# Design review: a minibinder against a DUF2493 domain

## The starting design and how it sits

The target is a DUF2493 domain-containing protein from Gammaproteobacteria.

Target sequence: MRLLICAGRHFKDAERLCLALDQCHGLQPVALLGHLLHAGSGLPDEAERWCRERGADSRAYDYPERSGSDNALREYGEAVLGDAAPDLLLVFPGGRLASELIQVAHAADVPLMLAYRPLSAP

Starting design, a helical minibinder of 70 residues: SKLKRSIEILAKMAEDPKKAKKAKKKLIKVLKKYQSDPEIKRLLNKVEAESSSSTDAVLSYLDELDDIVN

Modelled complex:
């Protein structure tokens, strides 16, 4: 399958990333991993390593350092979704770009999985 | 800037699930300080309406705050 993943600037949990990727890969082998991850998180390197170890192709998308208007983020999300052409979008905790990408995927009938759990107040 | 440094401190605090609720309370305090900015006021309203104090929720809101300040 073609998998697209996205996370925000402050999600840095490589273990959660790799566990989620392995879960998806076990359900349907990942042929192409598109990843929209912030360079400062270290996760782009982890995603590339994961792809090399499993024999998947990769496509890195730049996380914008400056957020424009909501329209600019939506247009960027549409461009990424169109280029990646994913069978599944997997979303980790993020901000406005992740929210816009979720809306774009929903409007395009791309299956979506949220790879995060809000911890309820105990 | 002071706001960007606050974001980094709160993000690191929120990574500890035991501190995520405290990190959310501190985030609200920071947002109230800057609530004259309409985008920050909108974010404050969203954060105050959120029942979850999880790490993931706090990190998502901190990323939205980064979107406003960048």
């Amino acid at each position: 399958m073609r998998l697209l993943i996205c996370a925000g600037r402050h999600f840095k949990d490589a273990e959660r990333l790799c566990l989620a990727l392995d879960q998806c890969h076990g359900l349907q082998p990942v042929a192409l991993l598109g990843h929209l991850l912030h360079a400062g998180s270290g996760l782009p390197d982890e995603a590339e390593r994961w792809c090399r170890e499993r024999g998947a192709d990769s496509r890195a998308y730049d996380y914008p350092e400056r957020s424009g208007s909501d329209n600019a983020l939506r247009e960027y999300g549409e461009a990424v979704l169109g280029d990646a052409a994913p069978d599944l979008l997997l979303v980790f905790p993020g901000g406005r770009l992740a929210s816009e990408l979720i809306q774009v995927a929903h409007a395009a009938d791309v299956p979506l999985m949220l790879a995060y759990r809000p911890l309820s107040a105990p | 800037s002071k706001l960007k440094r606050s974001i980094e401190i709160l993000a690191k605090m929120a990574e500890d699930p035991k501190k995520a609720k405290k990190a959310k309370k501190k985030l609200i305090k920071v947002l109230k300080k800057y609530q004259s900015d309409p985008e920050i006021k909108r974010l404050l309203n969203k954060v105050e309406a959120e029942s979850s104090s999880s790490t993931d929720a706090v990190l998502s809101y901190l990323d939205e705050l980064d979107d406003i300040v960048n």

All structures here, and all verdicts on whether binding rises, falls or holds, are computed rather than measured.

The binder's fourth helix supplies most of the interface. Its Asp56 forms a salt bridge with target Arg16, its Ser60 hydrogen-bonds to target Gly94, and its Asp63 and Asp67 both pair with target Arg9. Binder Ala11, Leu59 and Asp66 gather around target His10, while binder Glu39 pairs with target Arg96.

Each round makes one or more mutations in the parent, meaning the best binder so far.

## The fourth helix and its flanks

Round 1 puts leucine in place of Ile68, which only grazes target Arg96. Relative to the parent, the mutation is predicted to be neutral for binding. Leucine makes no lasting contact, suggesting that this position contributes little, and Ile68 stays.

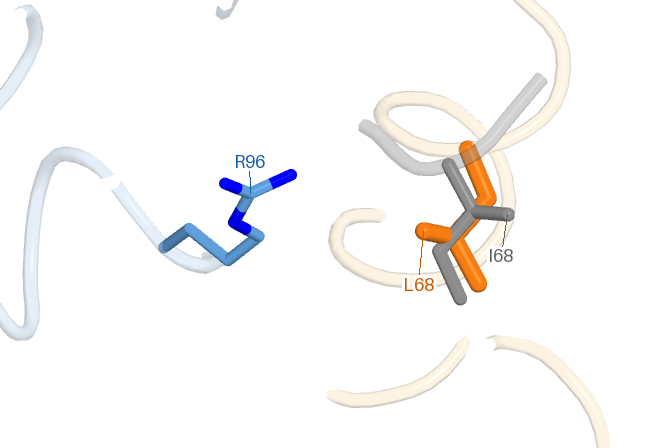
Leucine in place of Ile68 near target Arg96, with the old side chain gray, the new one orange and the target's residues blue. Here and below, any dashes link polar atoms that lie close in one sampled model; only those that persist from model to model count as bonds in the text.

Round 2 puts arginine in place of Lys46, on the third helix, and tryptophan in place of Tyr61, on the fourth. Neither original residue steadily touches the target. The pair appears to leave predicted affinity higher, and both mutations are carried forward. Trp61 rests against target Leu119, Arg46 has no steady partner, and binder Glu50 gains hydrogen bonds to target Ser120. The larger ring may help settle the target's C-terminal tail, though neither mutation is tested alone.

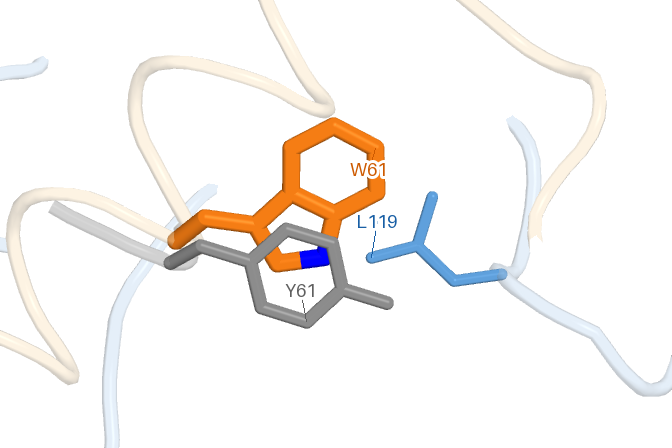
Tryptophan in place of Tyr61, with target Leu119.

Round 3 tries glycine in place of Ser60, which hydrogen-bonds to the backbone of target Gly94. Judged against the parent, this confers diminished binding in the model. The bond is lost, and glycine only brushes target Gly94 and Gly95. Removing the side chain probably leaves a gap and may also soften the helix.

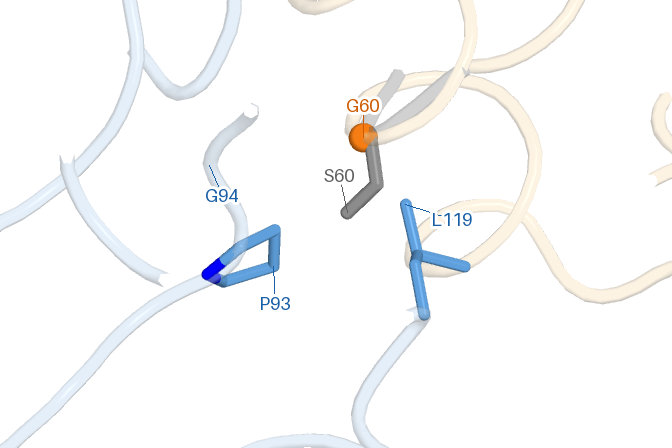
Glycine in place of Ser60, with target Pro93, Gly94 and Leu119.

## Around target Arg9 and His10

Round 4 puts tryptophan in place of Glu50 and histidine in place of Asp67. Glu50, in a loop, holds target Leu119 and Ser120, while Asp67 pairs with target Arg9 and hydrogen-bonds to target Ser67 and the Arg96 backbone. Together the mutations greatly weaken the predicted association. The binder cannot be placed reliably, so its new contacts are unknown, and losing either carboxylate could be responsible.

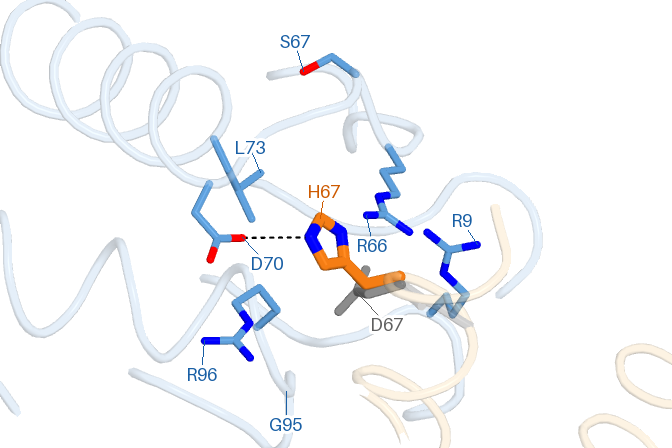
Histidine in place of Asp67, with target residues including Arg9, Ser67 and Arg96.

Round 5 combines histidine in place of Asp63 with tyrosine in place of Asp67. Both aspartates pair with target Arg9, and Asp63 also nestles among target Gly8, Gly94 and Gly95, hydrogen-bonding to the backbone there and to target Tyr63. The modelled hold on the target is far looser, with no dependable pose. Bulky, largely neutral rings probably substitute poorly for small acids beside an arginine.

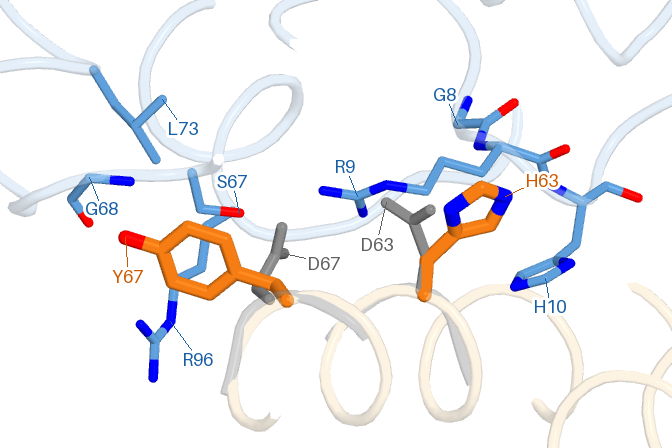
Histidine in place of Asp63 and tyrosine in place of Asp67, laid onto the parent's pose near target Arg9, His10, Ser67 and Arg96.

Round 6 puts glutamine in place of Ala11, which sits on the first helix against target His10. For this binder, the computed association is strongly disfavored relative to the parent. No trustworthy pose emerges, but a reasonable inference is that glutamine is too long for the space beside the histidine.

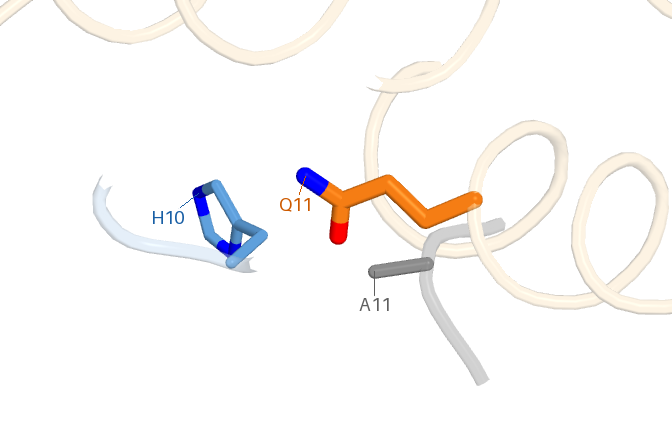
Glutamine in place of Ala11, with target His10.

Round 7 tests histidine in place of Asp63 alone, changing the residue lodged between target Arg9 and Gly95. The mutation is predicted to be highly detrimental to binding, and the placement is again uncertain. This half of round 5 is therefore enough for a large loss, plausibly because histidine cannot reproduce the aspartate's salt bridge and backbone bonds.

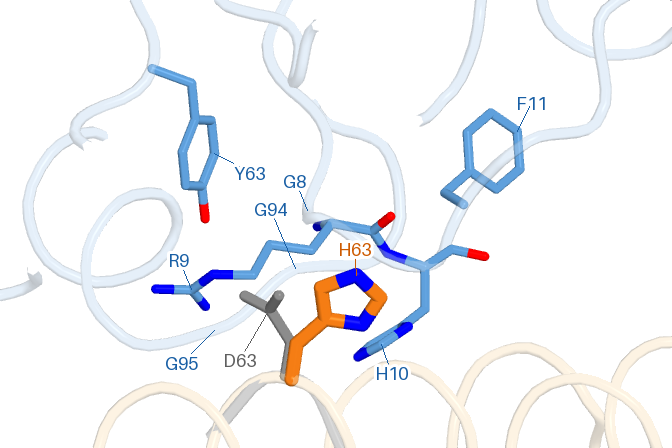
Histidine in place of Asp63, laid onto the parent's pose near target Gly8, Arg9, Gly94 and Gly95.

Round 8 puts tryptophan in place of that same Asp63 and threonine in place of Glu64, which lies against target Gly95. It would seem that predicted affinity stays about where it was, and the parent is retained. The binder shifts: Trp63 meets target His10, Pro93 and Gly94, while Thr64 bonds to the backbone of target Gly95 and touches Arg96. Binder Glu15 and Arg42 gain salt bridges to target Arg117 and Asp70, respectively, as binder Ala11 and Glu50 lose contacts. The new arrangement may offset the missing aspartate.

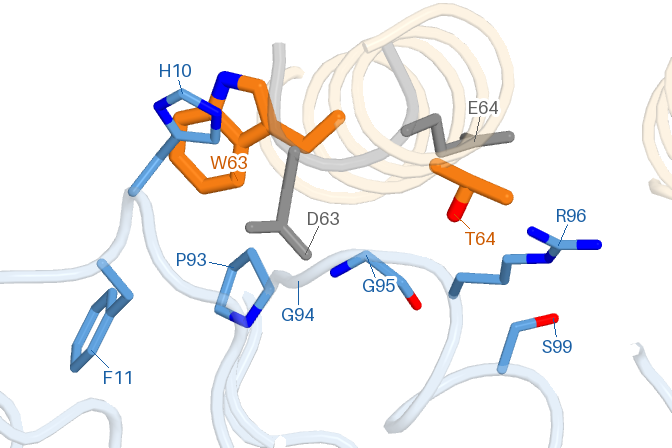
Tryptophan in place of Asp63 and threonine in place of Glu64, with target residues including His10, Pro93, Gly95 and Arg96.

## The target's tail and the patch beside Pro93

Round 9 tries glycine in place of Glu50, which touches target Leu119 and hydrogen-bonds to Ser120. This confers diminished predicted binding. Glycine keeps no stable contact, and binder Trp61 also loses target Leu119, suggesting that the glutamate holds the tail where the tryptophan can reach it.

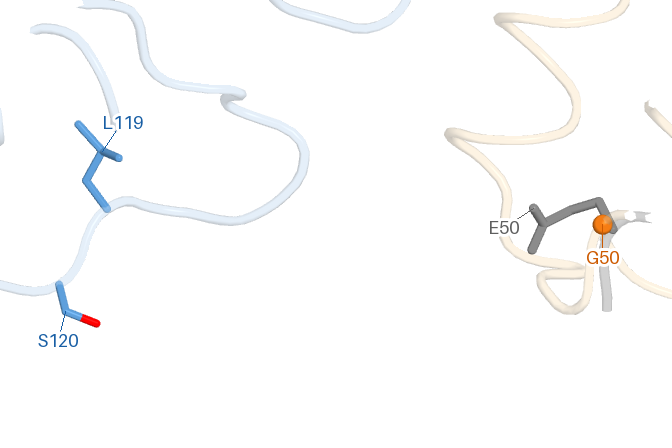
Glycine in place of Glu50, with target Leu119 and Ser120.

Round 10 puts leucine in place of Ser60, the hydrogen-bond partner of target Gly94. The mutation strengthens the modelled association and joins the parent. Leucine fits against target Pro93, Gly94, Tyr116 and Leu119. Covering this largely nonpolar patch apparently outweighs losing both the serine's bond and that between binder Asp63 and target Tyr63.

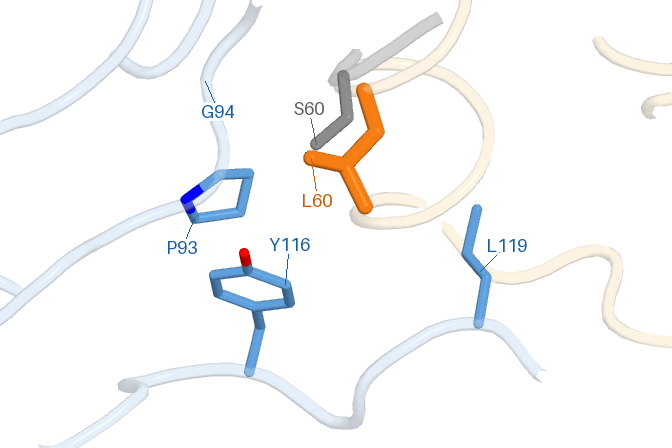
Leucine in place of Ser60, with target Pro93, Gly94, Tyr116 and Leu119.

Round 11 puts glutamate in place of Gln35, a loop residue with no steady target contact, and serine in place of Leu60, which covers that patch. The predicted hold is looser than the parent's. Serine regains its bond to target Gly94 but gives up the packing, and Glu35 finds no partner. Given round 10, the loss of leucine is the likelier cause.

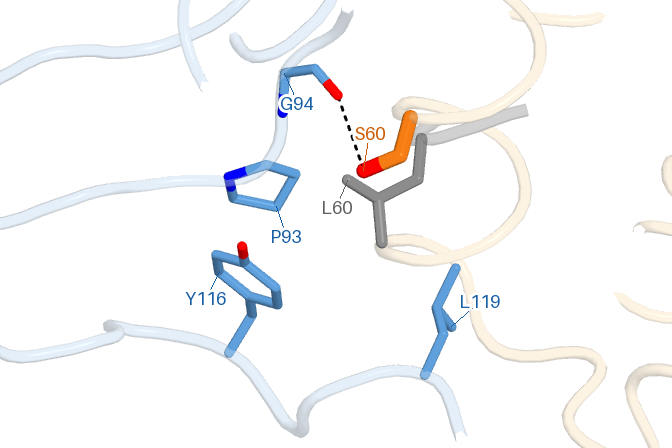
Serine in place of Leu60, with target Pro93, Gly94, Tyr116 and Leu119.

Round 12 puts methionine in place of both Leu31, on the second helix and outside the interface, and Leu60, on the patch. The computed association is strongly favored over the parent's, and both mutations are carried forward. Met31 makes no steady target contact and Met60 touches the same residues as leucine, so the contacts do not explain the gain. Flexible methionine may fit the patch more closely, or Met31 may adjust the binder's fold.

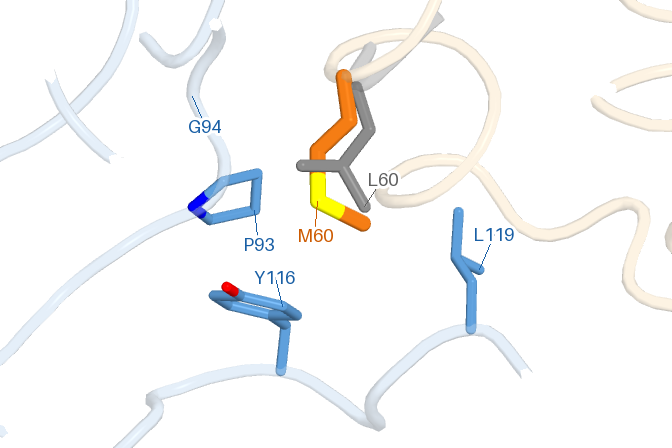
Methionine in place of Leu60, with target Pro93, Gly94, Tyr116 and Leu119.

Round 13 tries valine in place of Glu50, which now bonds to the backbone of target Ala121 as well as engaging Leu119 and Ser120. The mutation is expected to be detrimental to binding. Valine only skims target Ser120 and Pro122, and binder Arg46 loses the contact it has by now made with Pro122. A short side chain unable to hydrogen-bond probably lets the tail slip.

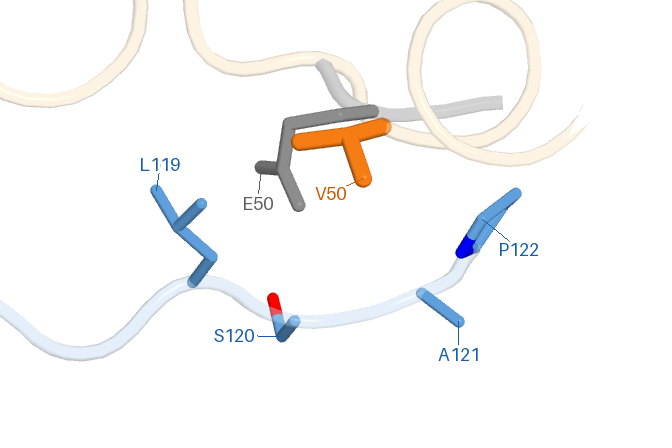
Valine in place of Glu50, with target Leu119 through Pro122.

## The rim near target Arg9 and Arg96

Round 14 puts aspartate in place of Asn70, the binder's C-terminal residue, which lightly touches target Arg9 and Ser67. Predicted affinity stays about where it was, and Asn70 is kept. The aspartate does form a salt bridge with target Arg9, but an ion pair at a presumably mobile, exposed chain end may be worth little.

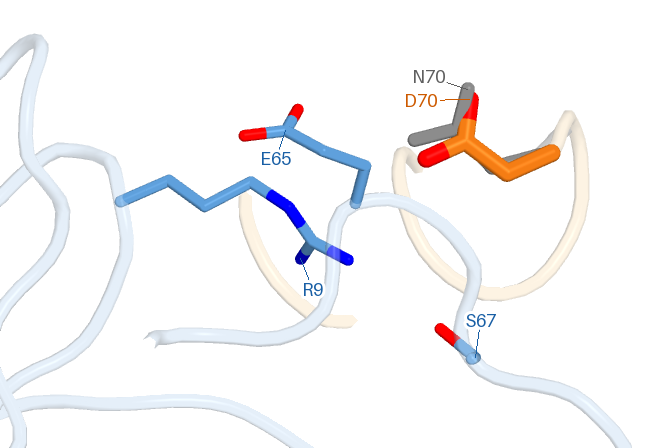
Aspartate in place of Asn70, with target Arg9, Glu65 and Ser67.

Round 15 puts lysine in place of Glu39, which pairs with target Arg96 in the starting design but has no steady partner in the parent. The charge reversal confers essentially no change in computed binding and is not adopted. Lysine also makes no lasting contact, so the original salt bridge looks dispensable.

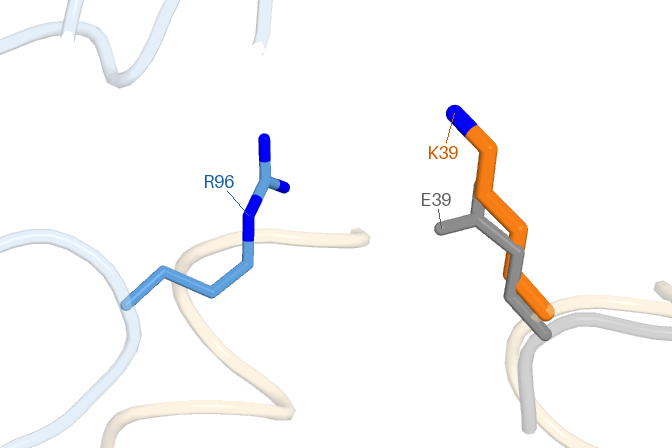
Lysine in place of Glu39, with target Arg96.

## Polar contacts along the binder's loop and fourth helix

Round 16 combines serine in place of Glu50, which holds the target's tail, with asparagine in place of Asp63, which pairs with target Arg9. The mutations greatly weaken the predicted association. Serine releases the tail, and binder Arg46 and Met60 lose target Pro122 and Gly94, respectively. Asparagine bonds to the backbone of target Arg9 and His10 but cannot form a salt bridge. Binder Asp66 picks one up with Arg9, apparently without making up the loss, to which either mutation may contribute.

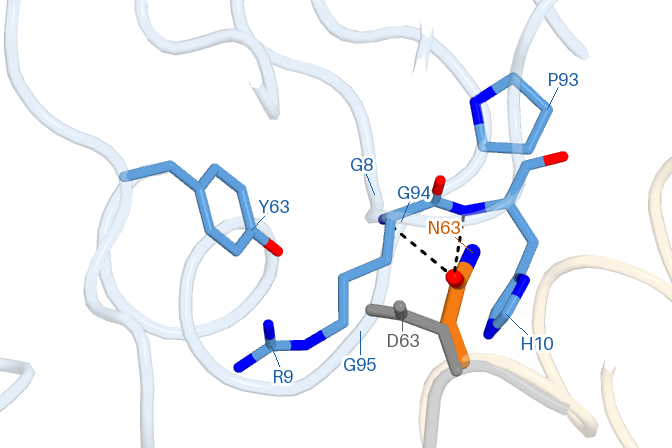
Asparagine in place of Asp63, with target residues including Gly8, Arg9, His10 and Gly94.

Round 17 puts aspartate in place of Glu8, which grazes target His10 and Lys12, and leucine in place of Asp56, which pairs with target Arg16 and lies against Pro93 and Tyr116. The modelled hold is far looser, and no reliable pose is found. The missing Arg16 salt bridge is a plausible cause, although the mutations are not separated.

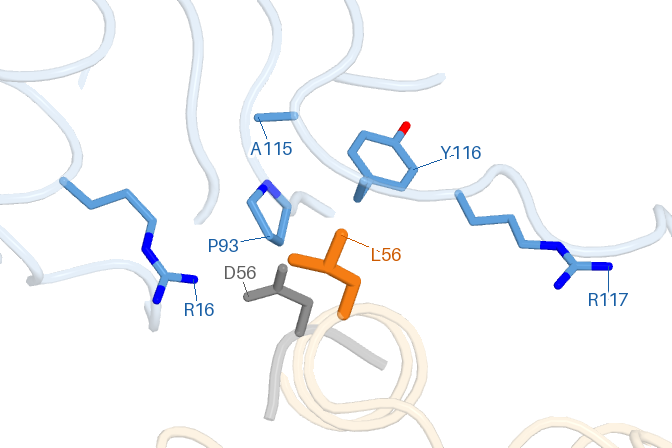
Leucine in place of Asp56, with target residues including Arg16, Pro93 and Tyr116.

Round 18 tries proline in place of Glu50, the hydrogen-bond partner of target Ser120 and Ala121. The predicted association is strongly disfavored relative to the parent. Proline does not engage the target. Binder Met60 and Trp61 lose target Leu119, which meets binder Ser52 instead, and binder Arg46 loses target Pro122. Besides removing the hydrogen bonds, proline may reshape the loop.

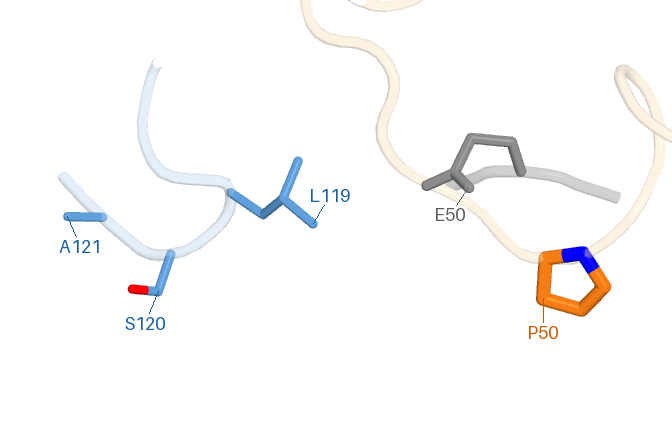
Proline in place of Glu50, with target Leu119, Ser120 and Ala121.

Round 19 puts glutamine in place of Glu64, now just brushing target Gly95, and arginine in place of Asn70, at the edge of target Arg9 and Ser67. The pair is predicted to be neutral for binding, and the parent stands. Gln64 keeps the same faint contact. Arg70 forms a salt bridge with target Glu65 but lies against the like-charged Arg9, and binder Asp67 loses its packing against target Ser67. These effects may cancel.

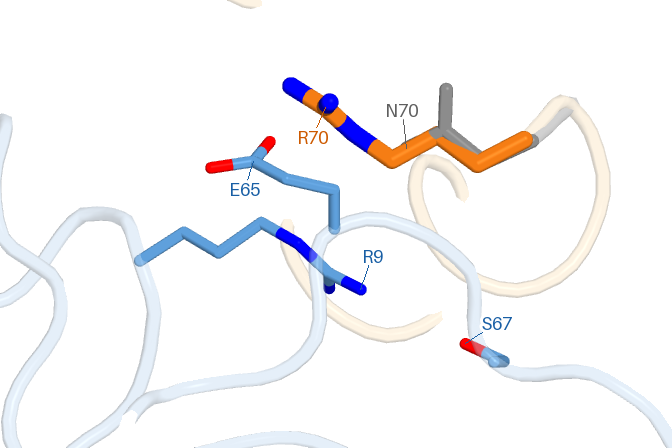
Arginine in place of Asn70, with target Arg9, Glu65 and Ser67.

## The whole interface

The best design comes from round 12. It carries methionine in place of Leu31 and Ser60, arginine in place of Lys46 and tryptophan in place of Tyr61. Its predicted binding is far better than the starting design's, and its interface is modelled with confidence.

Final sequence: SKLKRSIEILAKMAEDPKKAKKAKKKLIKVMKKYQSDPEIKRLLNRVEAESSSSTDAVLMWLDELDDIVN

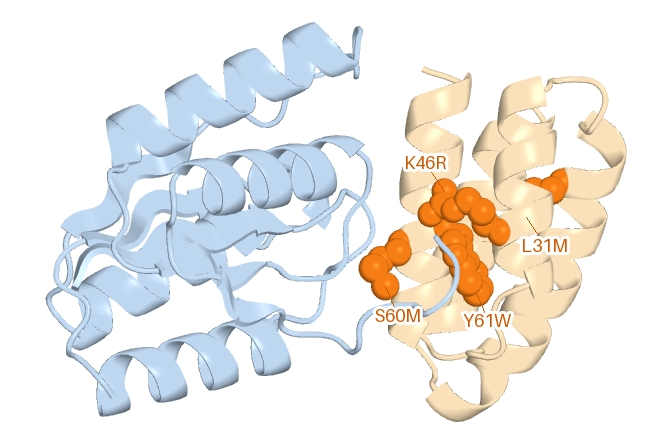
The final complex, with the target pale blue, the binder pale orange and the side chains that differ from the start as orange spheres.

The predictions favor a helix that presents acids to the target's arginines: binder Asp63 and Asp67 to Arg9, and binder Asp56 to Arg16. Of these, only Asp63 is tested alone. They also favor a sizeable nonpolar side chain at binder position 60, against target Pro93, Gly94, Tyr116 and Leu119. Leucine serves, and methionine does best when accompanied by Met31. The target's tail is best held by binder Glu50, with Trp61 and Arg46 alongside, while target His10 appears to want a small neighbor at binder position 11.

The predictions argue against glycine or serine at binder position 60, glycine, valine or proline at 50, glutamine at 11 and histidine at 63. Replacing Asp63 is tolerated only in the shifted pose with Trp63 and Thr64, and brings no gain. The mutations tried at binder positions 39, 68 and 70 leave predicted binding about level, even when they add a salt bridge.